Biochemist: The target is a DinB-like domain-containing protein from Actinomycetota, or possibly one domain of it: MANPPAVLMVELVMSIDRMIQSAQSANEIQSHLVIPGEWPAQVVLGHVSQVDEQVWMPRIAQMCQALEAGEKPPSFTWWEPDATATYDRFSEMSLSEASALAMSVRTQLLSVVKDLTPEQWAATAEHDAFGHIDVSGLVIQILTHDEEHRASLI

The starting nanobody, numbered straight along its chain, is: QVQLQESGGGLVQAGGSLRLSCAASGRTDLIEIMGWFRQAPGTEREFVAAIEWPDGSPYYADSVKGRFTISIDKAKNTVYLQMNSLKPEDTAVYYCAALVQLSAGKFRLYWGQGTQVTVSS

This is the structural model for those sequences.
């Protein structure tokens, strides 16, 4: 049974709120530390916004478009960021700017999923790491990805 | 733009019942979803129940299904959580939440102050 859309929508907002709170706490504790190989909090938030916009939202759209057209479900591969390009893009943002961006992009994702029909929530894809999934399953992966990054900030 | 006021928490023996209330005020016409979350000391806040506002279907966490009931009084802009067959594991601060669509592409999650529920064995 697919997770109810209402619960997933609340969880998407709660997840980004929790991540912003964790980023604020990390910034207050480690404001003078530069740790090689670790992203600062604003880069983590920027990265999450980038994945929402460039990965999650387009993949949801592709799954729904294939369903509507009666076409073969899409196949997805594991996506990896370019760590240096990601750092370069977001390192000069303030934490406040990165937080606002992350929330803004997440609410765009909410607008997409709010309007989905039950059939669209059940639209499917094949993922080389996640296997056979539907839109509900992809949203669960968004939440998992959020928590992985939030954990890195604690 | 939306204010949430919880009430109804307290101390109860295992097996007992409590009813939580959450009154919403302000731009309640913009609320999409109302729900209840809870947080025990040393844990993350966890989902309990949600309902699509004001005429939608309810949803429950597996741990409370069959014991808890969420409902709406539209005239009072209030959501309730009827908690029956309470267990010590239900001890937590319970928070009311409202997911609000402020405009196209803009959502915000509002929280109440929380109400303590303590279930003694």
């Amino acid at each position: 049974m697919a997770n109810p859309p209402a619960v997933l929508m609340v969880e998407l907002v709660m997840s980004i709120d929790r991540m912003i709170q964790s980023a604020q706490s990390a910034n207050e504790i480690q404001s003078h530390l530069v740790i090689p190989g670790e992203w600062p909090a604003q880069v983590v938030l920027g990265h999450v916004s980038q994945v929402d916009e460039q990965v999650w939202m387009p993949r949801i759209a592709q799954m729904c478009q294939a369903l509507e057209a009666g076409e073969k479900p899409p196949s997805f591969t594991w996506w990896e960021p370019d760590a240096t390009a990601t750092y370069d893009r977001f390192s000069e943002m303030s934490l406040s700017e990165a937080s606002a961006l992350a929330m803004s992009v997440r609410t765009q994702l909410l607008s997409v999923v709010k309007d989905l029909t039950p059939e669209q929530w059940a639209a499917t894809a094949e993922h080389d790491a996640f296997g056979h999934i539907d839109v509900s399953g992809l949203v669960i992966q968004i939440l998992t990805h959020d928590e992985e990054h939030r954990a890195s900030l604690i | 733009q939306v204010q949430l006021q919880e009430s109804g928490g307290g101390l109860v023996q295992a097996g007992g019942s409590l009813r939580l209330s959450c009154a919403a005020s302000g731009r309640t016409d913009l609320i999409e979803i109302m729900g209840w979350f809870r947080q025990a000391p040393g844990t993350e806040r966890e989902f309990v129940a949600a309902i699509e506002w004001p005429d939608g279907s309810p949803y429950y966490a597996d741990s409370v299904k069959g014991r808890f009931t969420i409902s709406i009084d539209k005239a009072k802009n209030t959501v309730y959580l009827q908690m029956n067959s309470l267990k010590p594991e239900d001890t937590a601060v319970y928070y009311c939440a409202a997911l609000v669509q402020l405009s196209a592409g803009k959502f915000r999650l509002y929280w109440g102050q929380g109400t303590q529920v303590t279930v003694s064995s």

Structural biologist: All the structures and binding effects we discuss are computed predictions, and none has been measured.

Biochemist: The first step is G105T/L109F, both in the nanobody's CDR3. What happens?

Structural biologist: It is a predicted loss, so the starting design stays. There, the backbone of binder Gly105 hydrogen-bonds to target Thr107 and Ser111, while binder Leu109 rests against target Val13 and Met14. The variant has no reliable docked position. Either larger side chain might crowd its site, but the pair can't be separated.

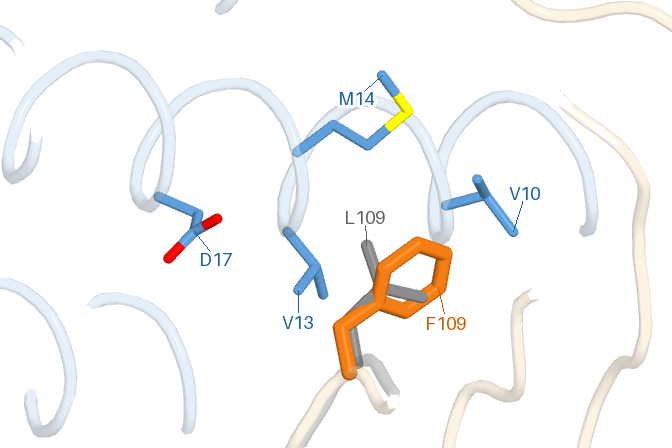
L109F beside target Val10, Val13, Met14 and Asp17, with the old side chain gray, the new one orange and the target's residues blue. Dashes in these pictures mark polar contacts in a single prediction; the text goes by what most predictions agree on, which may be fewer bonds.

Biochemist: What about L30S/Y59P/G105D, a swap in each CDR?

Structural biologist: That is a better predicted binder, and it becomes the best design so far. Binder position 30 has no lasting contact either way. Pro59 keeps the tyrosine's contacts with target Pro4 and Val7 but gives up Ala6, and Asp105 only grazes target Ser104 and Thr107. Binder Gln101 gains a hydrogen bond to target Lys114, which may contribute, though no single swap can take the credit.

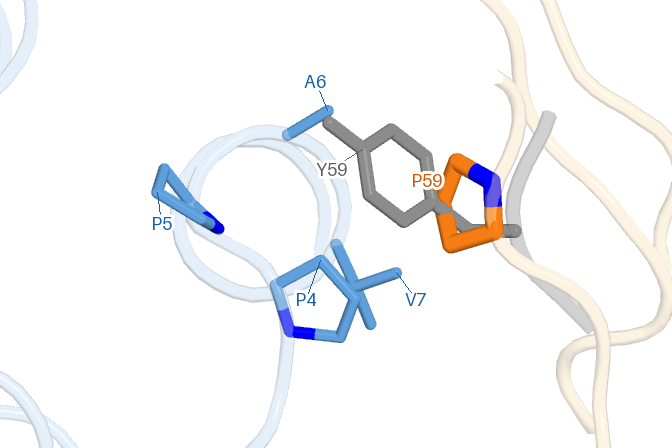
Y59P with target Pro4, Pro5, Ala6 and Val7.

Biochemist: On that design, what does F107M in CDR3 do?

Structural biologist: Predicted binding is essentially unchanged, and Phe107 stays. Like phenylalanine, methionine touches target Leu110 and keeps the backbone hydrogen bond to target Thr107. It stops nestling against that threonine, and binder Ile33 loses target Val10, but a flexible nonpolar chain seems an adequate substitute.

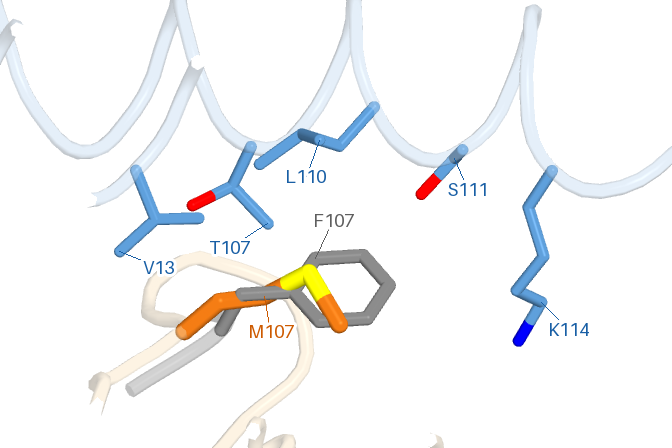
F107M with target Val13, Thr107, Leu110, Ser111 and Lys114.

Biochemist: Next is L99F/D105Y/L109T, all within CDR3.

Structural biologist: This is predicted to destabilize the complex badly, and is dropped. Binder Leu99 normally lies against target Met9, Val10 and Val13, and binder Leu109 against target Val10, Val13 and Met14, so together they cover a greasy helical face. The variant can't be placed with confidence. A bulky ring and a small polar side chain may fit that face poorly, though Tyr105 could also be responsible.

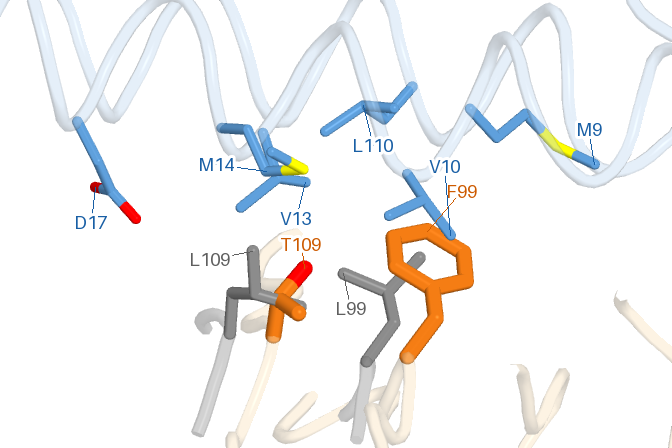
L99F and L109T with target Met9, Val10, Val13, Met14, Asp17 and Leu110.

Biochemist: And L99A alone?

Structural biologist: A large predicted loss, so the leucine stays. No dependable arrangement of the complex emerges. Alanine's methyl group probably can't reach across target Met9, Val10 and Val13 as leucine does. Since this swap comes alone, it shows how much the model relies on that side chain.

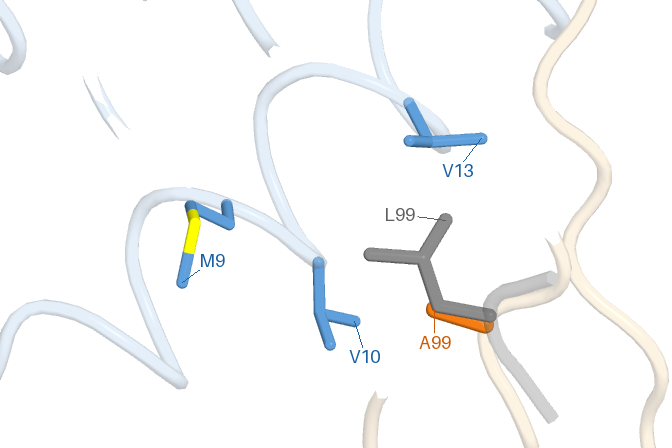
L99A with target Met9, Val10 and Val13.

Biochemist: How does P59L/L99V/F107H fare, with changes in CDR2 and CDR3?

Structural biologist: It is a much poorer predicted binder and is set aside. It alters the binder's contacts with target Pro4 and Val7, with the Met9 to Val13 patch, and with Thr107 and Leu110, and the docking becomes uncertain. Valine is shorter than leucine and histidine more polar than phenylalanine, so lost nonpolar coverage is plausible, but I can't apportion the blame.

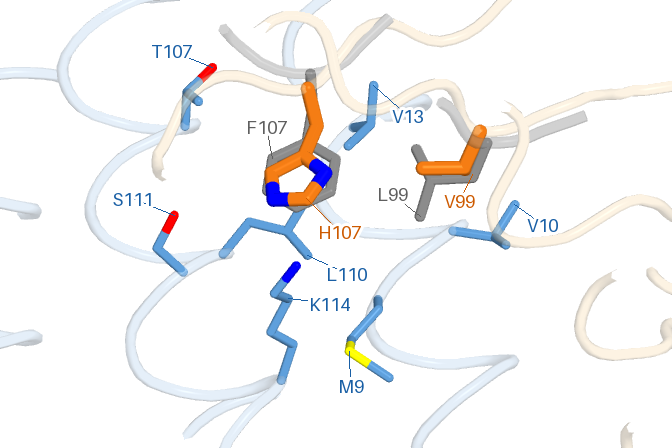
F107H and L99V with target Met9, Val10, Val13, Thr107, Leu110, Ser111 and Lys114.

Biochemist: What does F107L give?

Structural biologist: That swap is expected to hurt, and isn't kept. Leucine touches target Leu110 and Lys114 but loses target Thr107, backbone hydrogen bond included. Binder Glu52 picks up target Ala6, yet binder Ile33 loses target Val10, and binder Leu99 loses both Met9 and Val10. Being nonpolar seems insufficient here; the shorter, branched shape may unsettle the neighbors.

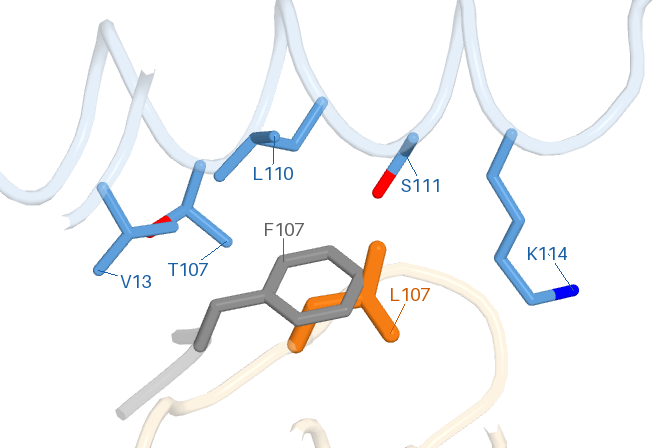
F107L with target Val13, Thr107, Leu110, Ser111 and Lys114.

Biochemist: And F107K, at the same position?

Structural biologist: Lysine is a predicted loss against phenylalanine, which stays. It preserves the contacts with target Thr107 and Leu110 and the backbone hydrogen bond. However, binder Leu99 loses target Val10, and binder Gln101 no longer hydrogen-bonds to target Lys114. A positive charge near that target lysine may be unwelcome.

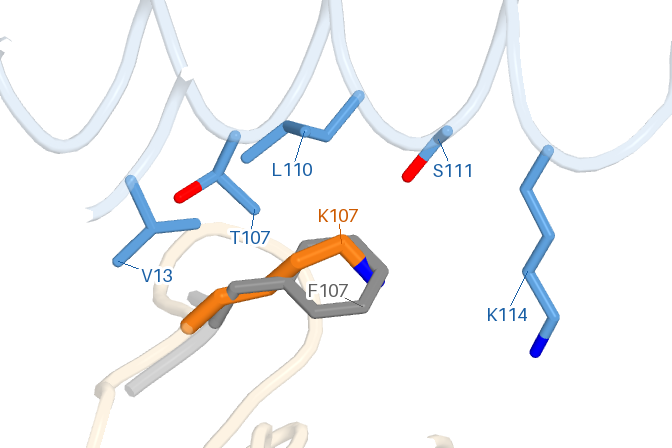
F107K with target Val13, Thr107, Leu110, Ser111 and Lys114.

Biochemist: Then E32L/L99I, in CDR1 and CDR3.

Structural biologist: The pair is expected to hurt severely, and is discarded. Binder Glu32 forms a salt bridge with target Lys114, which leucine cannot do. Isoleucine branches closer to the backbone than leucine and may sit differently against target Met9, Val10 and Val13. With no trustworthy model of this complex, either explanation remains open.

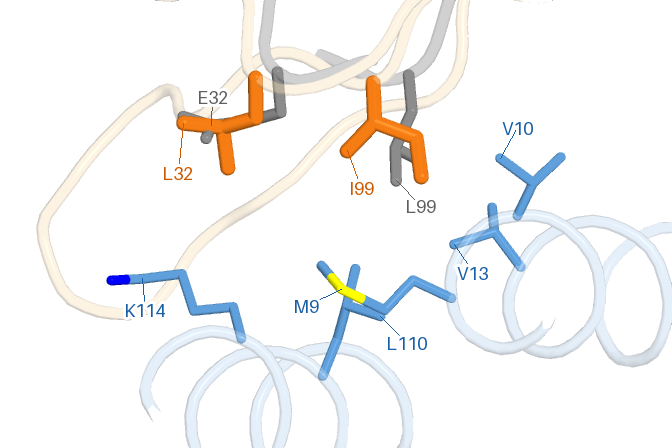
L99I and E32L with target Met9, Val10, Val13, Leu110 and Lys114.

Biochemist: What comes of F107W?

Structural biologist: A large predicted gain, making this the best design so far. Tryptophan still touches target Thr107 and Leu110, reaches Met9 and Lys114 too, and hydrogen-bonds to Ser111. Binder Leu99 now meets target Leu110, while binder Asp105 lies against target Gln108 and hydrogen-bonds to Ser111. The backbone bond from binder 107 to target Thr107 goes, as does the bond from binder Gln101 to target Lys114. The broad indole ring probably bridges the two helical stretches better than the smaller side chains, and it brings a hydrogen-bond donor.

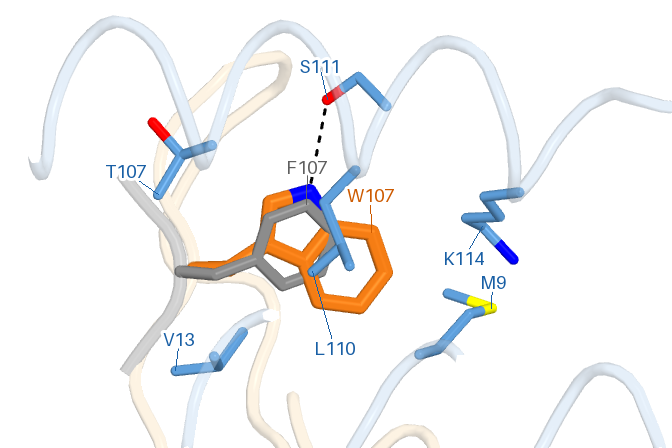
F107W with target Met9, Val13, Thr107, Leu110, Ser111 and Lys114.

Biochemist: With Trp107 in place, what about L109Q?

Structural biologist: It is predicted to destabilize the complex greatly, so Leu109 stays. The variant finds no convincing position on the target. Leucine covers target Val10, Val13 and Met14, whose side chains offer an amide no good hydrogen-bonding partner, so burying glutamine there is probably costly.

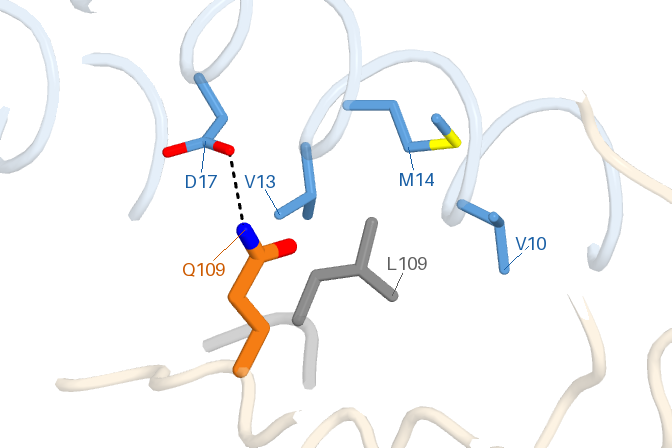
L109Q with target Val10, Val13, Met14 and Asp17.

Biochemist: Next, Q101I/K106V in CDR3.

Structural biologist: That makes a far poorer predicted binder, and neither swap is retained. Binder 101 still touches target Lys114, and binder 106 still just brushes target Thr107, so the local contacts don't explain it. Elsewhere, binder Leu99 loses target Leu110, and binder Asp105 loses target Gln108 and its hydrogen bond to Ser111. Two side chains that branch near the backbone may shift the loop.

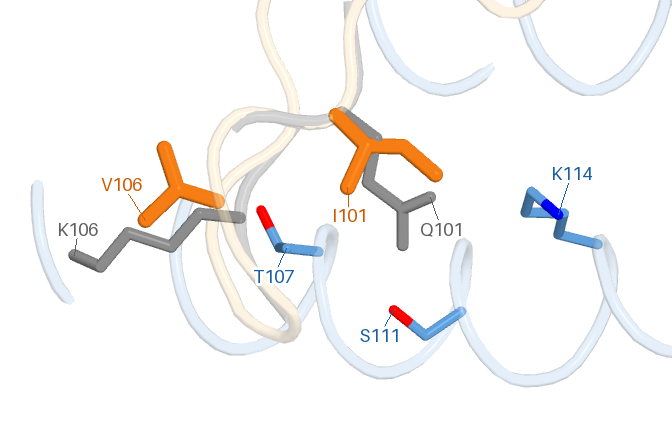
Q101I and K106V with target Thr107, Ser111 and Lys114.

Biochemist: How about I33Q/L99D, in CDR1 and CDR3?

Structural biologist: The predicted loss is large, and the design is left as it was. Binder Ile33 covers target Ala6, Met9 and Val10, next to where binder Leu99 covers target Met9, Val10, Val13 and Leu110. The variant's placement is unresolved. An amide and a negative charge would likely pay heavily for shedding water against such a nonpolar surface.

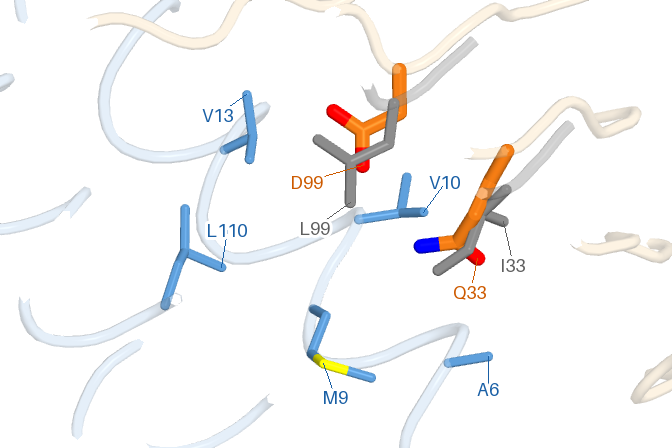
L99D and I33Q with target Ala6, Met9, Val10, Val13 and Leu110.

Biochemist: P59Y/A104K restores the CDR2 tyrosine and adds a lysine to CDR3. What follows?

Structural biologist: Together they are predicted to stabilize the complex, and both join the best design so far. Tyr59 regains target Ala6 alongside Pro4 and Val7. Binder Lys104 makes the same backbone hydrogen bond to target Ser111 as alanine did, and binder Ile33 loses target Met9. The ring's wider coverage may help, but neither swap is isolated, and the earlier change to proline was also part of a predicted gain.

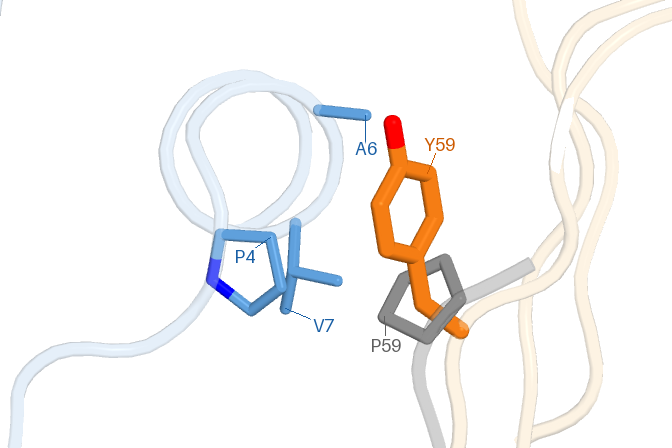
P59Y with target Pro4, Ala6 and Val7.

Biochemist: What about A50I/Y59H/L109Y, across CDR2 and CDR3?

Structural biologist: This combination is expected to hurt a great deal, and isn't adopted. Binder Ile50 touches target Ala6 and Val7, where alanine only skimmed Val7. His59 loses target Ala6, and binder Leu99 loses target Met9. Tyr109 meets the same target Val10, Val13 and Met14 as leucine. Those modest changes don't account for the size of the effect; touching the same residues need not mean fitting as well.

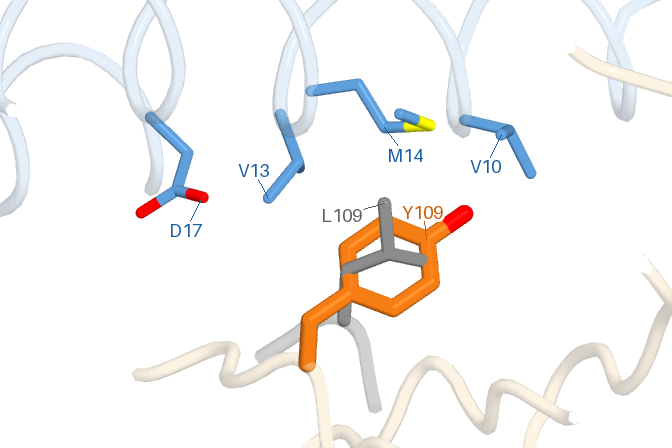
L109Y with target Val10, Val13, Met14 and Asp17.

Biochemist: And V100A, in CDR3?

Structural biologist: It makes no real difference to predicted binding, so valine stays. Neither side chain has a persistent contact with the target, which probably explains the tolerance. Neighboring binder Leu99 loses target Leu110 without evident cost.

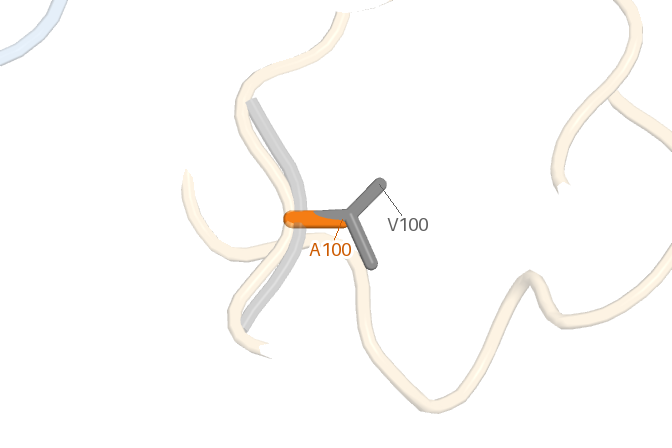
V100A, with no target residue close enough to be drawn.

Biochemist: What does L109V do?

Structural biologist: Valine gives a much poorer predicted binder, and is rejected. It keeps target Val13 but loses Val10 and Met14. Binder Leu99 also loses target Val13 and Leu110, and binder Glu44 loses its salt bridge with target Arg18, while binder Glu32 gains contact with target Lys114. Valine seems too short, which suggests that this site needs leucine's shape as well as its nonpolar character.

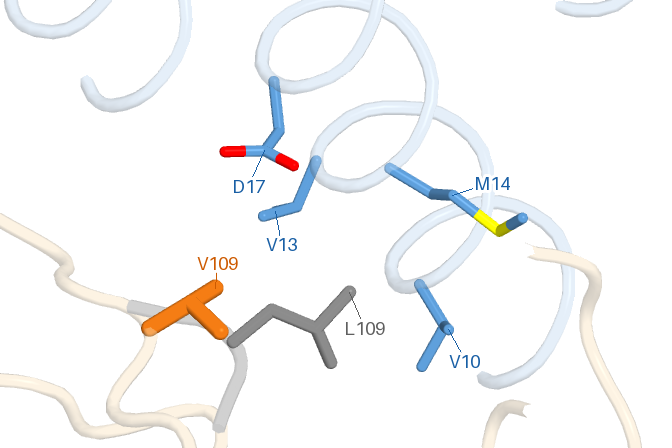
L109V with target Val10, Val13, Met14 and Asp17.

Biochemist: And I33R, in CDR1?

Structural biologist: It brings a large predicted loss, so Ile33 stays. Isoleucine sits against target Ala6 and Val10, and with arginine the binding geometry is no longer well defined. A long, charged side chain presumably suits that nonpolar spot poorly.

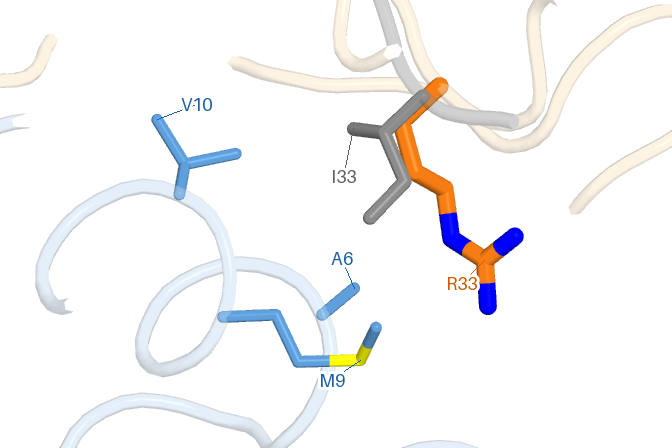
I33R laid onto the earlier design's pose, with target Ala6, Met9 and Val10.

Biochemist: Which design comes out best overall?

Structural biologist: The one carrying L30S/A104K/G105D/F107W, with position 59 back at tyrosine. It is a far better predicted binder than the start, and its interface is modelled with confidence: QVQLQESGGGLVQAGGSLRLSCAASGRTDSIEIMGWFRQAPGTEREFVAAIEWPDGSPYYADSVKGRFTISIDKAKNTVYLQMNSLKPEDTAVYYCAALVQLSKDKWRLYWGQGTQVTVSS

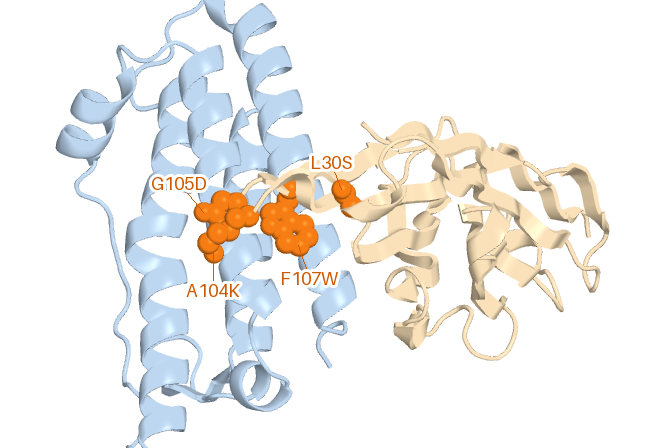
The whole final complex, with the target pale blue, the binder pale orange and the side chains that differ from the start as orange spheres.

Biochemist: So what does this target want from a binder?

Structural biologist: The predictions favor close nonpolar coverage of the target helix from Ala6 to Met14. Binder Ile33, Leu99 and Leu109 are central, supported by framework Phe37, Phe47 and Trp111, with Tyr59 over target Pro4, Ala6 and Val7. At binder 107 they favor tryptophan, the clearest single gain, which spans target Met9 and Leu110 and hydrogen-bonds to Ser111.

Polar contacts border that core, though their separate contributions are untested. Binder Glu44 pairs with target Arg18 and Arg150, binder Gln101 hydrogen-bonds to target Lys114, and binder Asp105 and the Lys104 backbone hydrogen-bond to target Ser111.

The predictions argue against shortening either leucine, putting polar or charged side chains at binder 33 or 109, and using leucine or lysine at 107. Every other replacement at 99 or 109, including the aromatic ones, also appears in a poorer predicted binder, though only alongside other swaps, so leucine is the favored choice at both.